# Swapping side chains on a minibinder for an alpha-glucosidase domain

The target is an alpha-glucosidase C-terminal domain-containing protein from Enterococcus thailandicus, possibly just one domain of it. The binder has 83 residues.

Target sequence: INVEQALTDSSSIFYTYKKLIELRKQNEIVVWGAYRLLEDTPEKVFAYTRELGAEKWLVVTNISEELNEFRMPTPAKEVLVANYELTIESLTGEINLRPYEAFAVRL

Starting binder: NEAEQRRAERELIEERRATRELIRRVPATPDNSGDPRRTRTRRNIIFTLRLLVILSPVDQSVASIRPLRRVLRHLRRRLARFL

The predicted pose of the binder on its target:
């Protein structure tokens, strides 16, 4: 019960930071991937894709404290990093982004 | 044009630097409010700023740079409320 709570505080901040650094170091798409901003999003949703060869990533952020809708362009294949618990099964079609929810996924 | 591109790049670099500085300061300032919602919000904004700084492009077109800079500034202003 309290393990999830303890991991969401200071240790969670450090863990996700380490994960982000590893993603950058290990994936050339972060450096060389073609960038495309998704324009058909709610005002407070900032989302873009990166594409390199056959690899495609989607980054989605809800930059507000309100619930915002977001339509997945395709179902996600893998969650790379997220600040809320996510399952691949939940990342298809129309989804609701929780306050300040953000994630990066492989499409 | 080339001059516009260089200005946009410099502005983004400055915004990223300011963001990294703020992120460094905020964890050192404990959130002792006792309010779980405030704690969650602070954590989530820090995560998103790091995500965008670490994973987003720097040397891309003006069209990609300006929206990213605007989002970083927005989130940084929100996080500053926790100092």
């Amino acid at each position: 019960i309290n393990v999830e709570q303890a991991l969401t505080d200071s240790s969670s901040i450090f863990y996700t930071y380490k994960k982000l650094i590893e993603l950058r170091k290990q994936n050339e798409i972060v450096v060389w991937g073609a960038y495309r901003l998704l324009e058909d999003t709610p005002e407070k949703v900032f989302a873009y894709t990166r594409e390199l060869g056959a690899e495609k990533w989607l980054v989605v952020t809800n930059i507000s404290e309100e619930l915002n809708e977001f339509r997945m362009p395709t179902p996600a294949k893998e969650v790379l990093v997220a600040n809320y618990e996510l399952t691949i099964e939940s990342l298809t079609g129309e989804i609701n982004l929780r306050p300040y929810e953000a994630f990066a996924v492989r499409l | 044009n080339e001059a516009e591109q260089r200005r946009a790049e410099r502005e983004l670099i400055e915004e990223r630097r300011a963001t990294r500085e703020l992120i460094r300061r905020v964890p050192a300032t404990p959130d002792n409010s006792g309010d779980p919602r405030r704690t969650r919000t602070r954590r989530n904004i820090i995560f998103t700023l790091r995500l965008l700084v670490i994973l987003s492009p720097v040397d891309q077109s003006v069209a990609s740079i300006r929206p990213l800079r605007r989002v970083l500034r927005h989130l940084r202003r929100r996080l500053a409320r926790f100092l």

The target site has a helical side, including I13, Y17 and L20, beside strands carrying Y35, F46, V59 and T61 and loops carrying I63, N83 and Y100. Binder helix 2 lies across the site, while the following loop and helix 3 cover Y35, F46 and I63.

All structures and effects here are computed, not measured: each outcome rests on how a structure prediction model scores the interface.

## T48I/R81E

What happens with isoleucine at binder position 48 in helix 2 and a charge reversal in helix 3?

Result: The design ranks level with the start, which stays. I48 keeps threonine's contacts with target T61 and A102 and adds Y100, while binder L52 loses target T61. Neither residue at 81 holds a target contact.

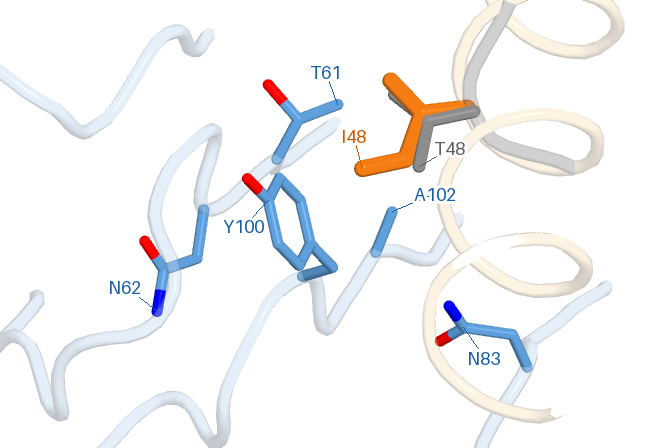
T48I near target T61, Y100 and A102, with the old side chain gray, the new one orange and target residues blue. Throughout, dashed lines are the polar contacts of just the one model drawn; the description keeps to bonds found in a majority of the models.

## N44L/I54V

How does helix 2 fare with leucine at 44 and valine at 54?

Result: The score hardly moves, and neither swap is kept. L44 trades hydrogen bonds to target N83 and Y84 for packing against both and Y100, with a backbone bond to N83. The shorter V54 loses target Y17. Gains and losses may cancel.

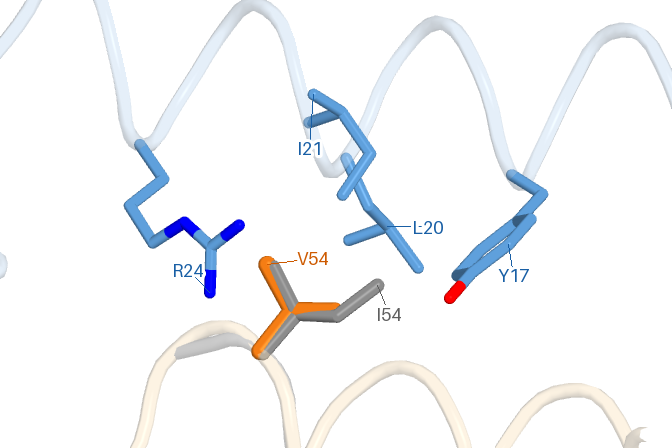
I54V beside target Y17, L20, I21 and R24.

## T39E/T41Y

What if two helix 2 threonines become glutamate and tyrosine?

Result: The calculation has no preference, so the start remains. Y41 extends the contact with target Y100 to E65 and P99, while E39 gives up a faint touch on target D9. A wider footprint need not score higher.

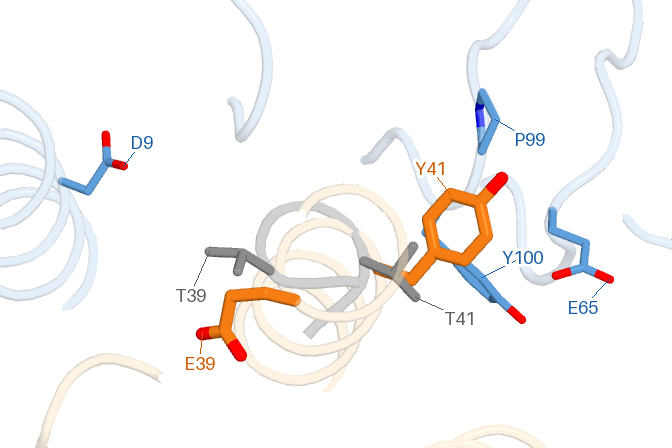
T41Y and T39E with target D9, E65, P99 and Y100.

## I54V/R78E

What does valine at 54 do when paired with a charge reversal in helix 3?

Result: Predicted binding is about the same, and the pair is dropped. V54 again loses target Y17. E78 retains a hydrogen bond to target Y100 but lacks arginine's salt bridge to E65, suggesting that the bridge is dispensable.

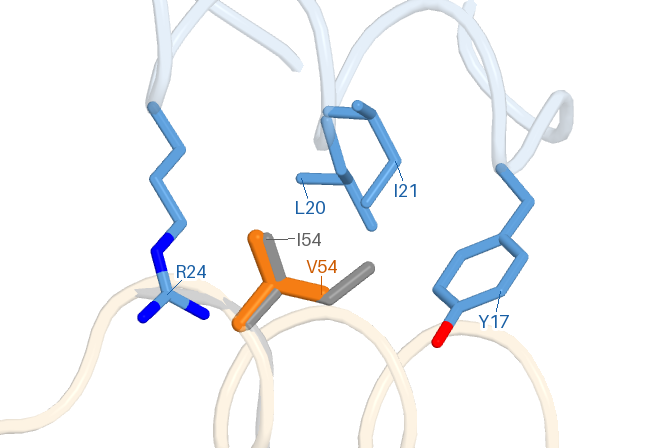
I54V facing target Y17, L20, I21 and R24.

## L55A/L75Y

What follows when a helix 2 leucine becomes alanine and a helix 3 leucine becomes tyrosine?

Result: This design scores below the start and is discarded. A55 makes backbone hydrogen bonds but loses leucine's packing against target L20 and V30, and binder I54 loses target Y17 and I21. Y75 still meets target I63 and Y100, adding a hydrogen bond to the N62 backbone. Lost nonpolar packing is the likely cost, though neither swap is tested alone.

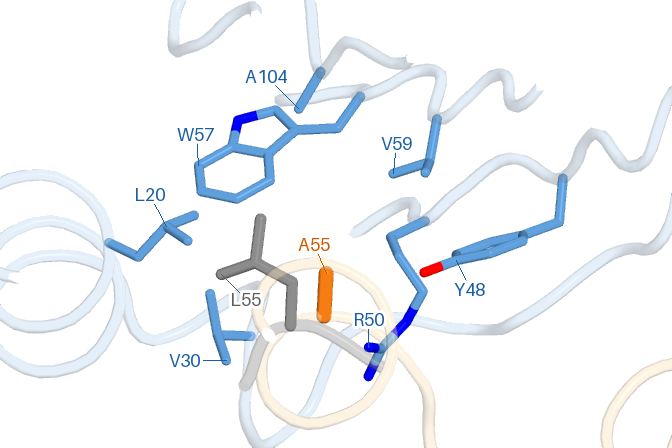
L55A among target L20, V30, Y48 and R50.

## L52A/L68F

How does a smaller side chain in helix 2 combine with a larger one in helix 3?

Result: The pair is predicted to weaken binding, so the start stands. L52 rests against target F46 and T61, whereas A52 holds neither. F68 meets only target F46, as leucine does. The ring probably fails to fill the gap, and new contacts with target I1 and D9 apparently do not compensate.

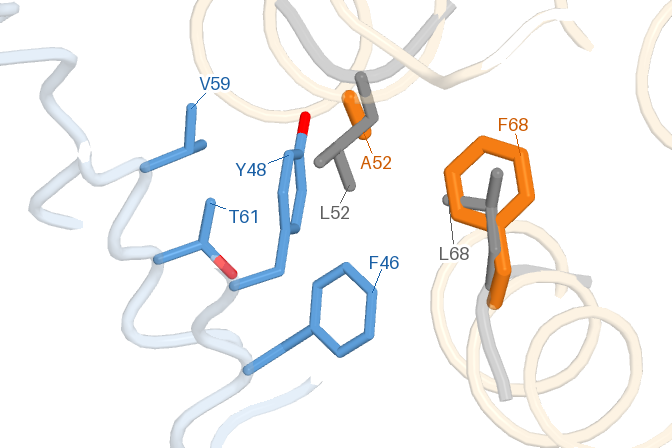
L52A and L68F around target F46, Y48, V59 and T61.

## F47W/S56E

What comes of tryptophan in helix 2 and glutamate in the following loop?

Result: The ranking is essentially unchanged, and both are set aside. W47 preserves phenylalanine's contacts and adds a hydrogen bond to target T16. E56 loses serine's bond to target Y48, and binder R50 leaves target Y17.

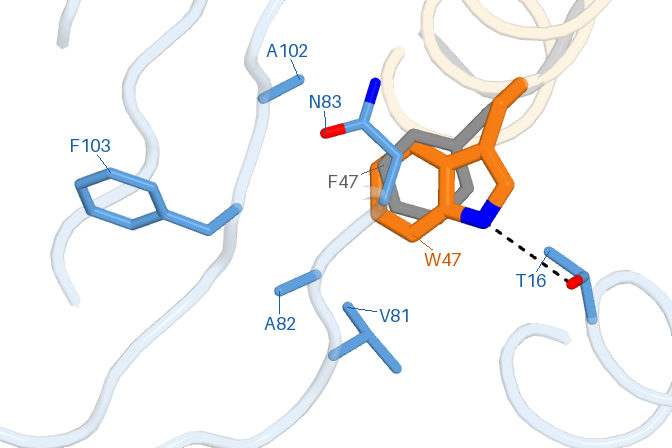
F47W against target T16, V81, A82, N83 and A102.

## T48I/Q60I

What if isoleucine goes into both helix 2 and the loop after it?

Result: The design is superior by the score and becomes the best design so far. I48 again adds target Y100, while I60 lies against target Y35, as glutamine does. Because T48I/R81E makes no difference, Q60I may be what matters, perhaps by giving the tyrosine ring a more nonpolar partner. The two swaps could also act together.

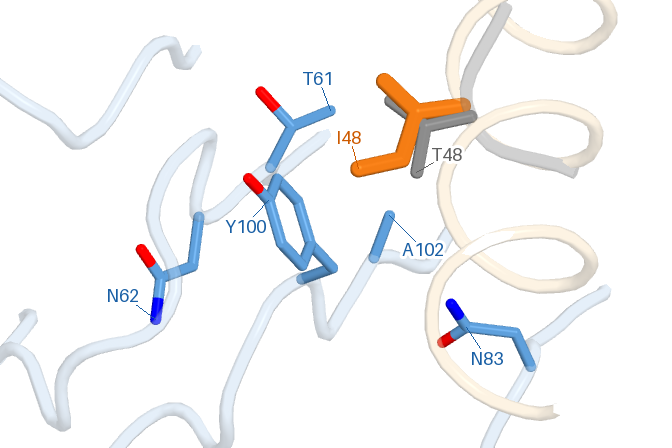
T48I with target T61, N62, N83, Y100 and A102.

## T29K/L51F

On this new background, how do a loop lysine and a helix 2 phenylalanine fare?

Result: The calculation disfavors them, and they are dropped. L51 contacts target L20 and V59; F51 also reaches T61, V81, F103 and A104. K29 loses only glancing contacts. The ring may crowd a space that suits leucine, but the contacts alone do not explain the decline.

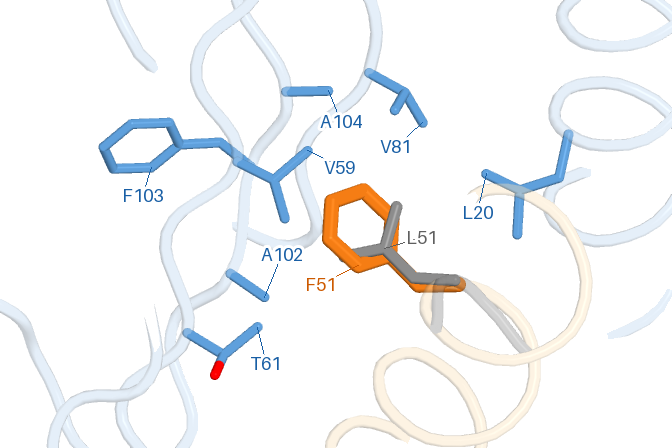
L51F amid target L20, V59, T61, V81, F103 and A104.

## P27L/P67A

What is the effect of replacing prolines in helices 1 and 3?

Result: The pair ranks better and joins T48I/Q60I in the best design so far. L27 reaches target I13, where proline has no lasting contact. A67 loosens proline's contact with target L37, only grazing it and F46. The new nonpolar contact may help, as may residues that suit a helix better than proline does. Neither swap can take sole credit.

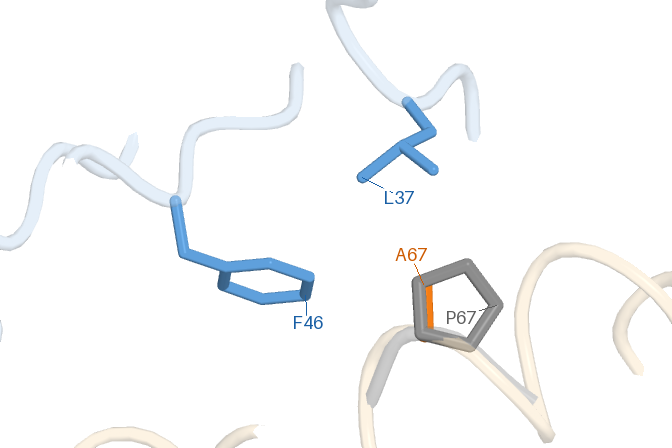
P67A next to target L37 and F46.

## T39M/N44T

How does helix 2 respond to methionine at 39 and threonine at 44?

Result: It scores on a par with the best design so far, which stays. M39 adds target Q5 to I1 and D9. T44 bonds to target N83 through the backbone and gains packing against N83, Y84 and Y100, much like L44 earlier.

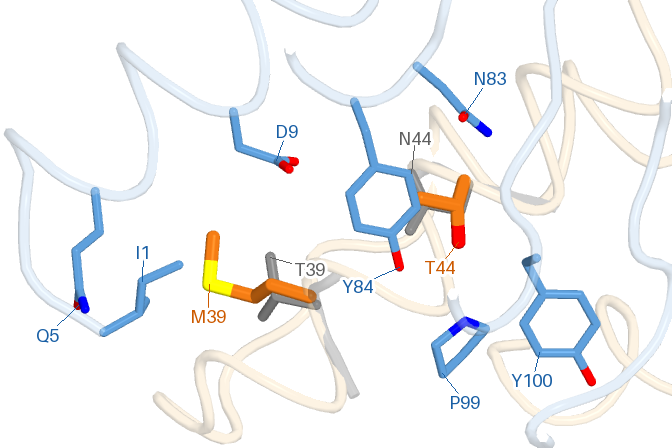
N44T and T39M with target I1, Q5, D9, N83, Y84 and Y100.

## P36V/I54G

What about valine early in helix 2 and glycine near its end?

Result: No real change is predicted, and neither is adopted. V36 gains target Q5, while G54 gives up isoleucine's packing against target Y17, L20, I21 and R24. New contacts elsewhere, including binder L52 with target T61, might offset that loss.

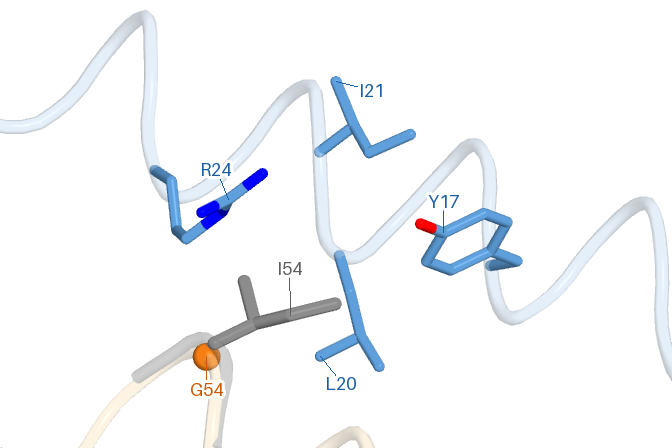
I54G opposite target Y17, L20, I21 and R24.

## I54Q/L55F

What happens when neighbors in helix 2 become glutamine and phenylalanine?

Result: The design roughly ties the best design so far and is not kept. Q54 only brushes the surface that isoleucine covers. F55 keeps target L20 and V30 and adds L23, W57 and A104, so this position seems to have room for a ring.

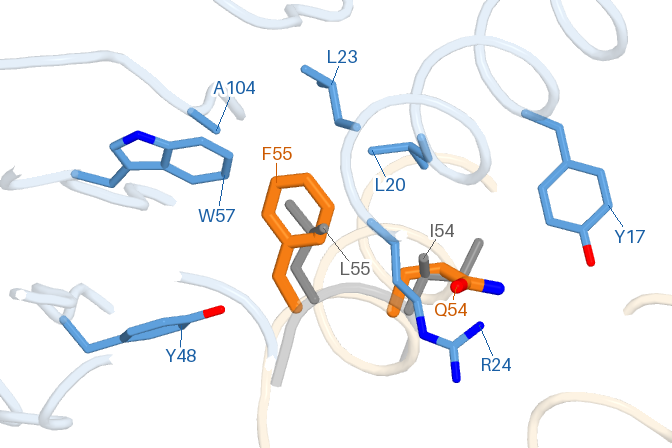
L55F and I54Q near target Y17, L20, L23, R24, W57 and A104.

## S56T/A80R

Does threonine in the loop, with arginine in helix 3, shift the ranking?

Result: It stays about level, and the swaps are left behind. T56 preserves serine's hydrogen bond to target Y48 and adds packing there. Position 80 has no stable target contact before or after.

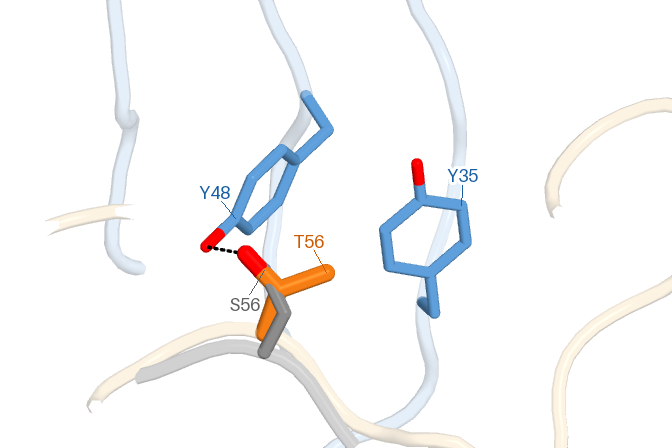
S56T beside target Y35 and Y48.

## F47I/P57A

How do isoleucine in helix 2 and alanine in the loop compare with the residues they replace?

Result: They score about equally, so the originals stay. I47 gains target I13 but loses V81, A82 and A102. A57 only skims proline's partners, target Y35 and R50, and binder S56 loses its bond to target Y48. The contacts do not clearly explain this tolerance.

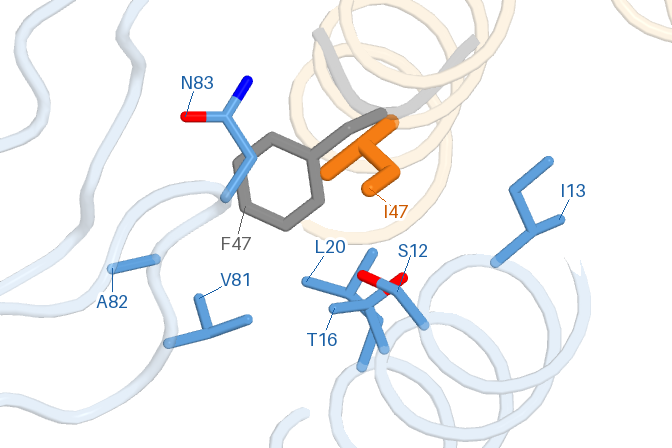
F47I among target I13, T16, V81, A82 and N83.

## R43H/S56V

What do histidine in helix 2 and valine in the loop bring?

Result: Predicted binding is little altered, and neither carries forward. H43 keeps target I13 but loses arginine's salt bridge to D9. V56 exchanges the hydrogen bond to target Y48 for packing against Y35 and Y48. Neither polar link appears essential.

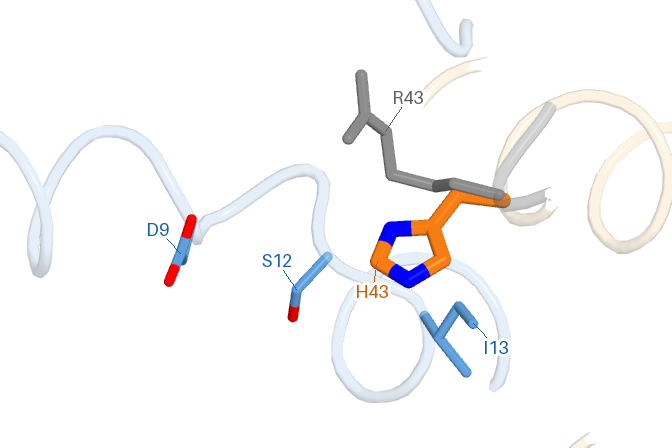
R43H with target D9, S12 and I13.

## I48Q/R81V

What if position 48 in helix 2 turns polar while 81 in helix 3 becomes valine?

Result: The calculation rates this alongside the best design so far, which is retained. Q48 keeps isoleucine's packing partners and adds hydrogen bonds to the target backbone at N62, Y100 and E101. These may merely repay the cost of removing the amide from water. Position 81 remains off the interface.

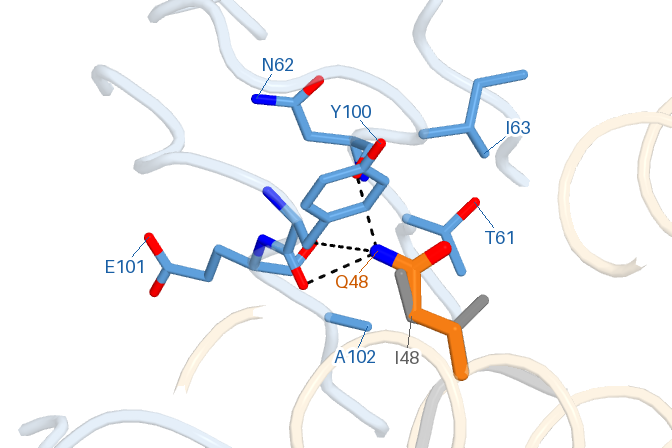
I48Q near target T61, N62, Y100, E101 and A102.

## The final design and what this target wants

The best design overall carries P27L/T48I/Q60I/P67A. It ranks far better than the start, and its interface is predicted with confidence.

Final binder: NEAEQRRAERELIEERRATRELIRRVLATPDNSGDPRRTRTRRNIIFILRLLVILSPVDISVASIRALRRVLRHLRRRLARFL

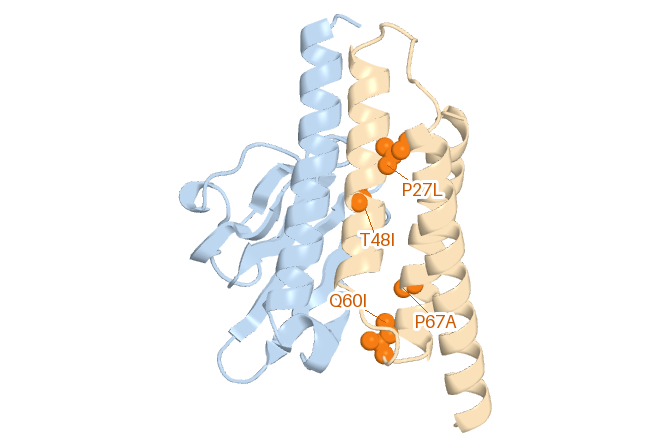
The final complex, with the target pale blue, the binder pale orange and side chains that differ from the start as orange spheres.

The predictions favor a nonpolar center, with binder L51, L52 and L55 covering target L20, V30, F46 and V59. Leucine suits all three positions, and 55 also accepts phenylalanine. Alanine at 52 or 55 and phenylalanine at 51 are best avoided, although each is disfavored together with a second swap. Beside this center, binder L68, V71 and L75 cover target F46, I63 and Y100; rings at 68 or 75 appear only in lower-ranking designs.

Around the center, the calculation favors isoleucines at binder 48 and 60, facing target Y100 and Y35 respectively, and leucine at 27 with alanine at 67 in place of prolines. Binder positions 44, 47, 54 and 56 tolerate varied side chains in the pairs tried. Designs that add hydrogen bonds show no predicted gain, and those that lose a salt bridge show no clear cost, so well-fitted nonpolar packing appears to matter most.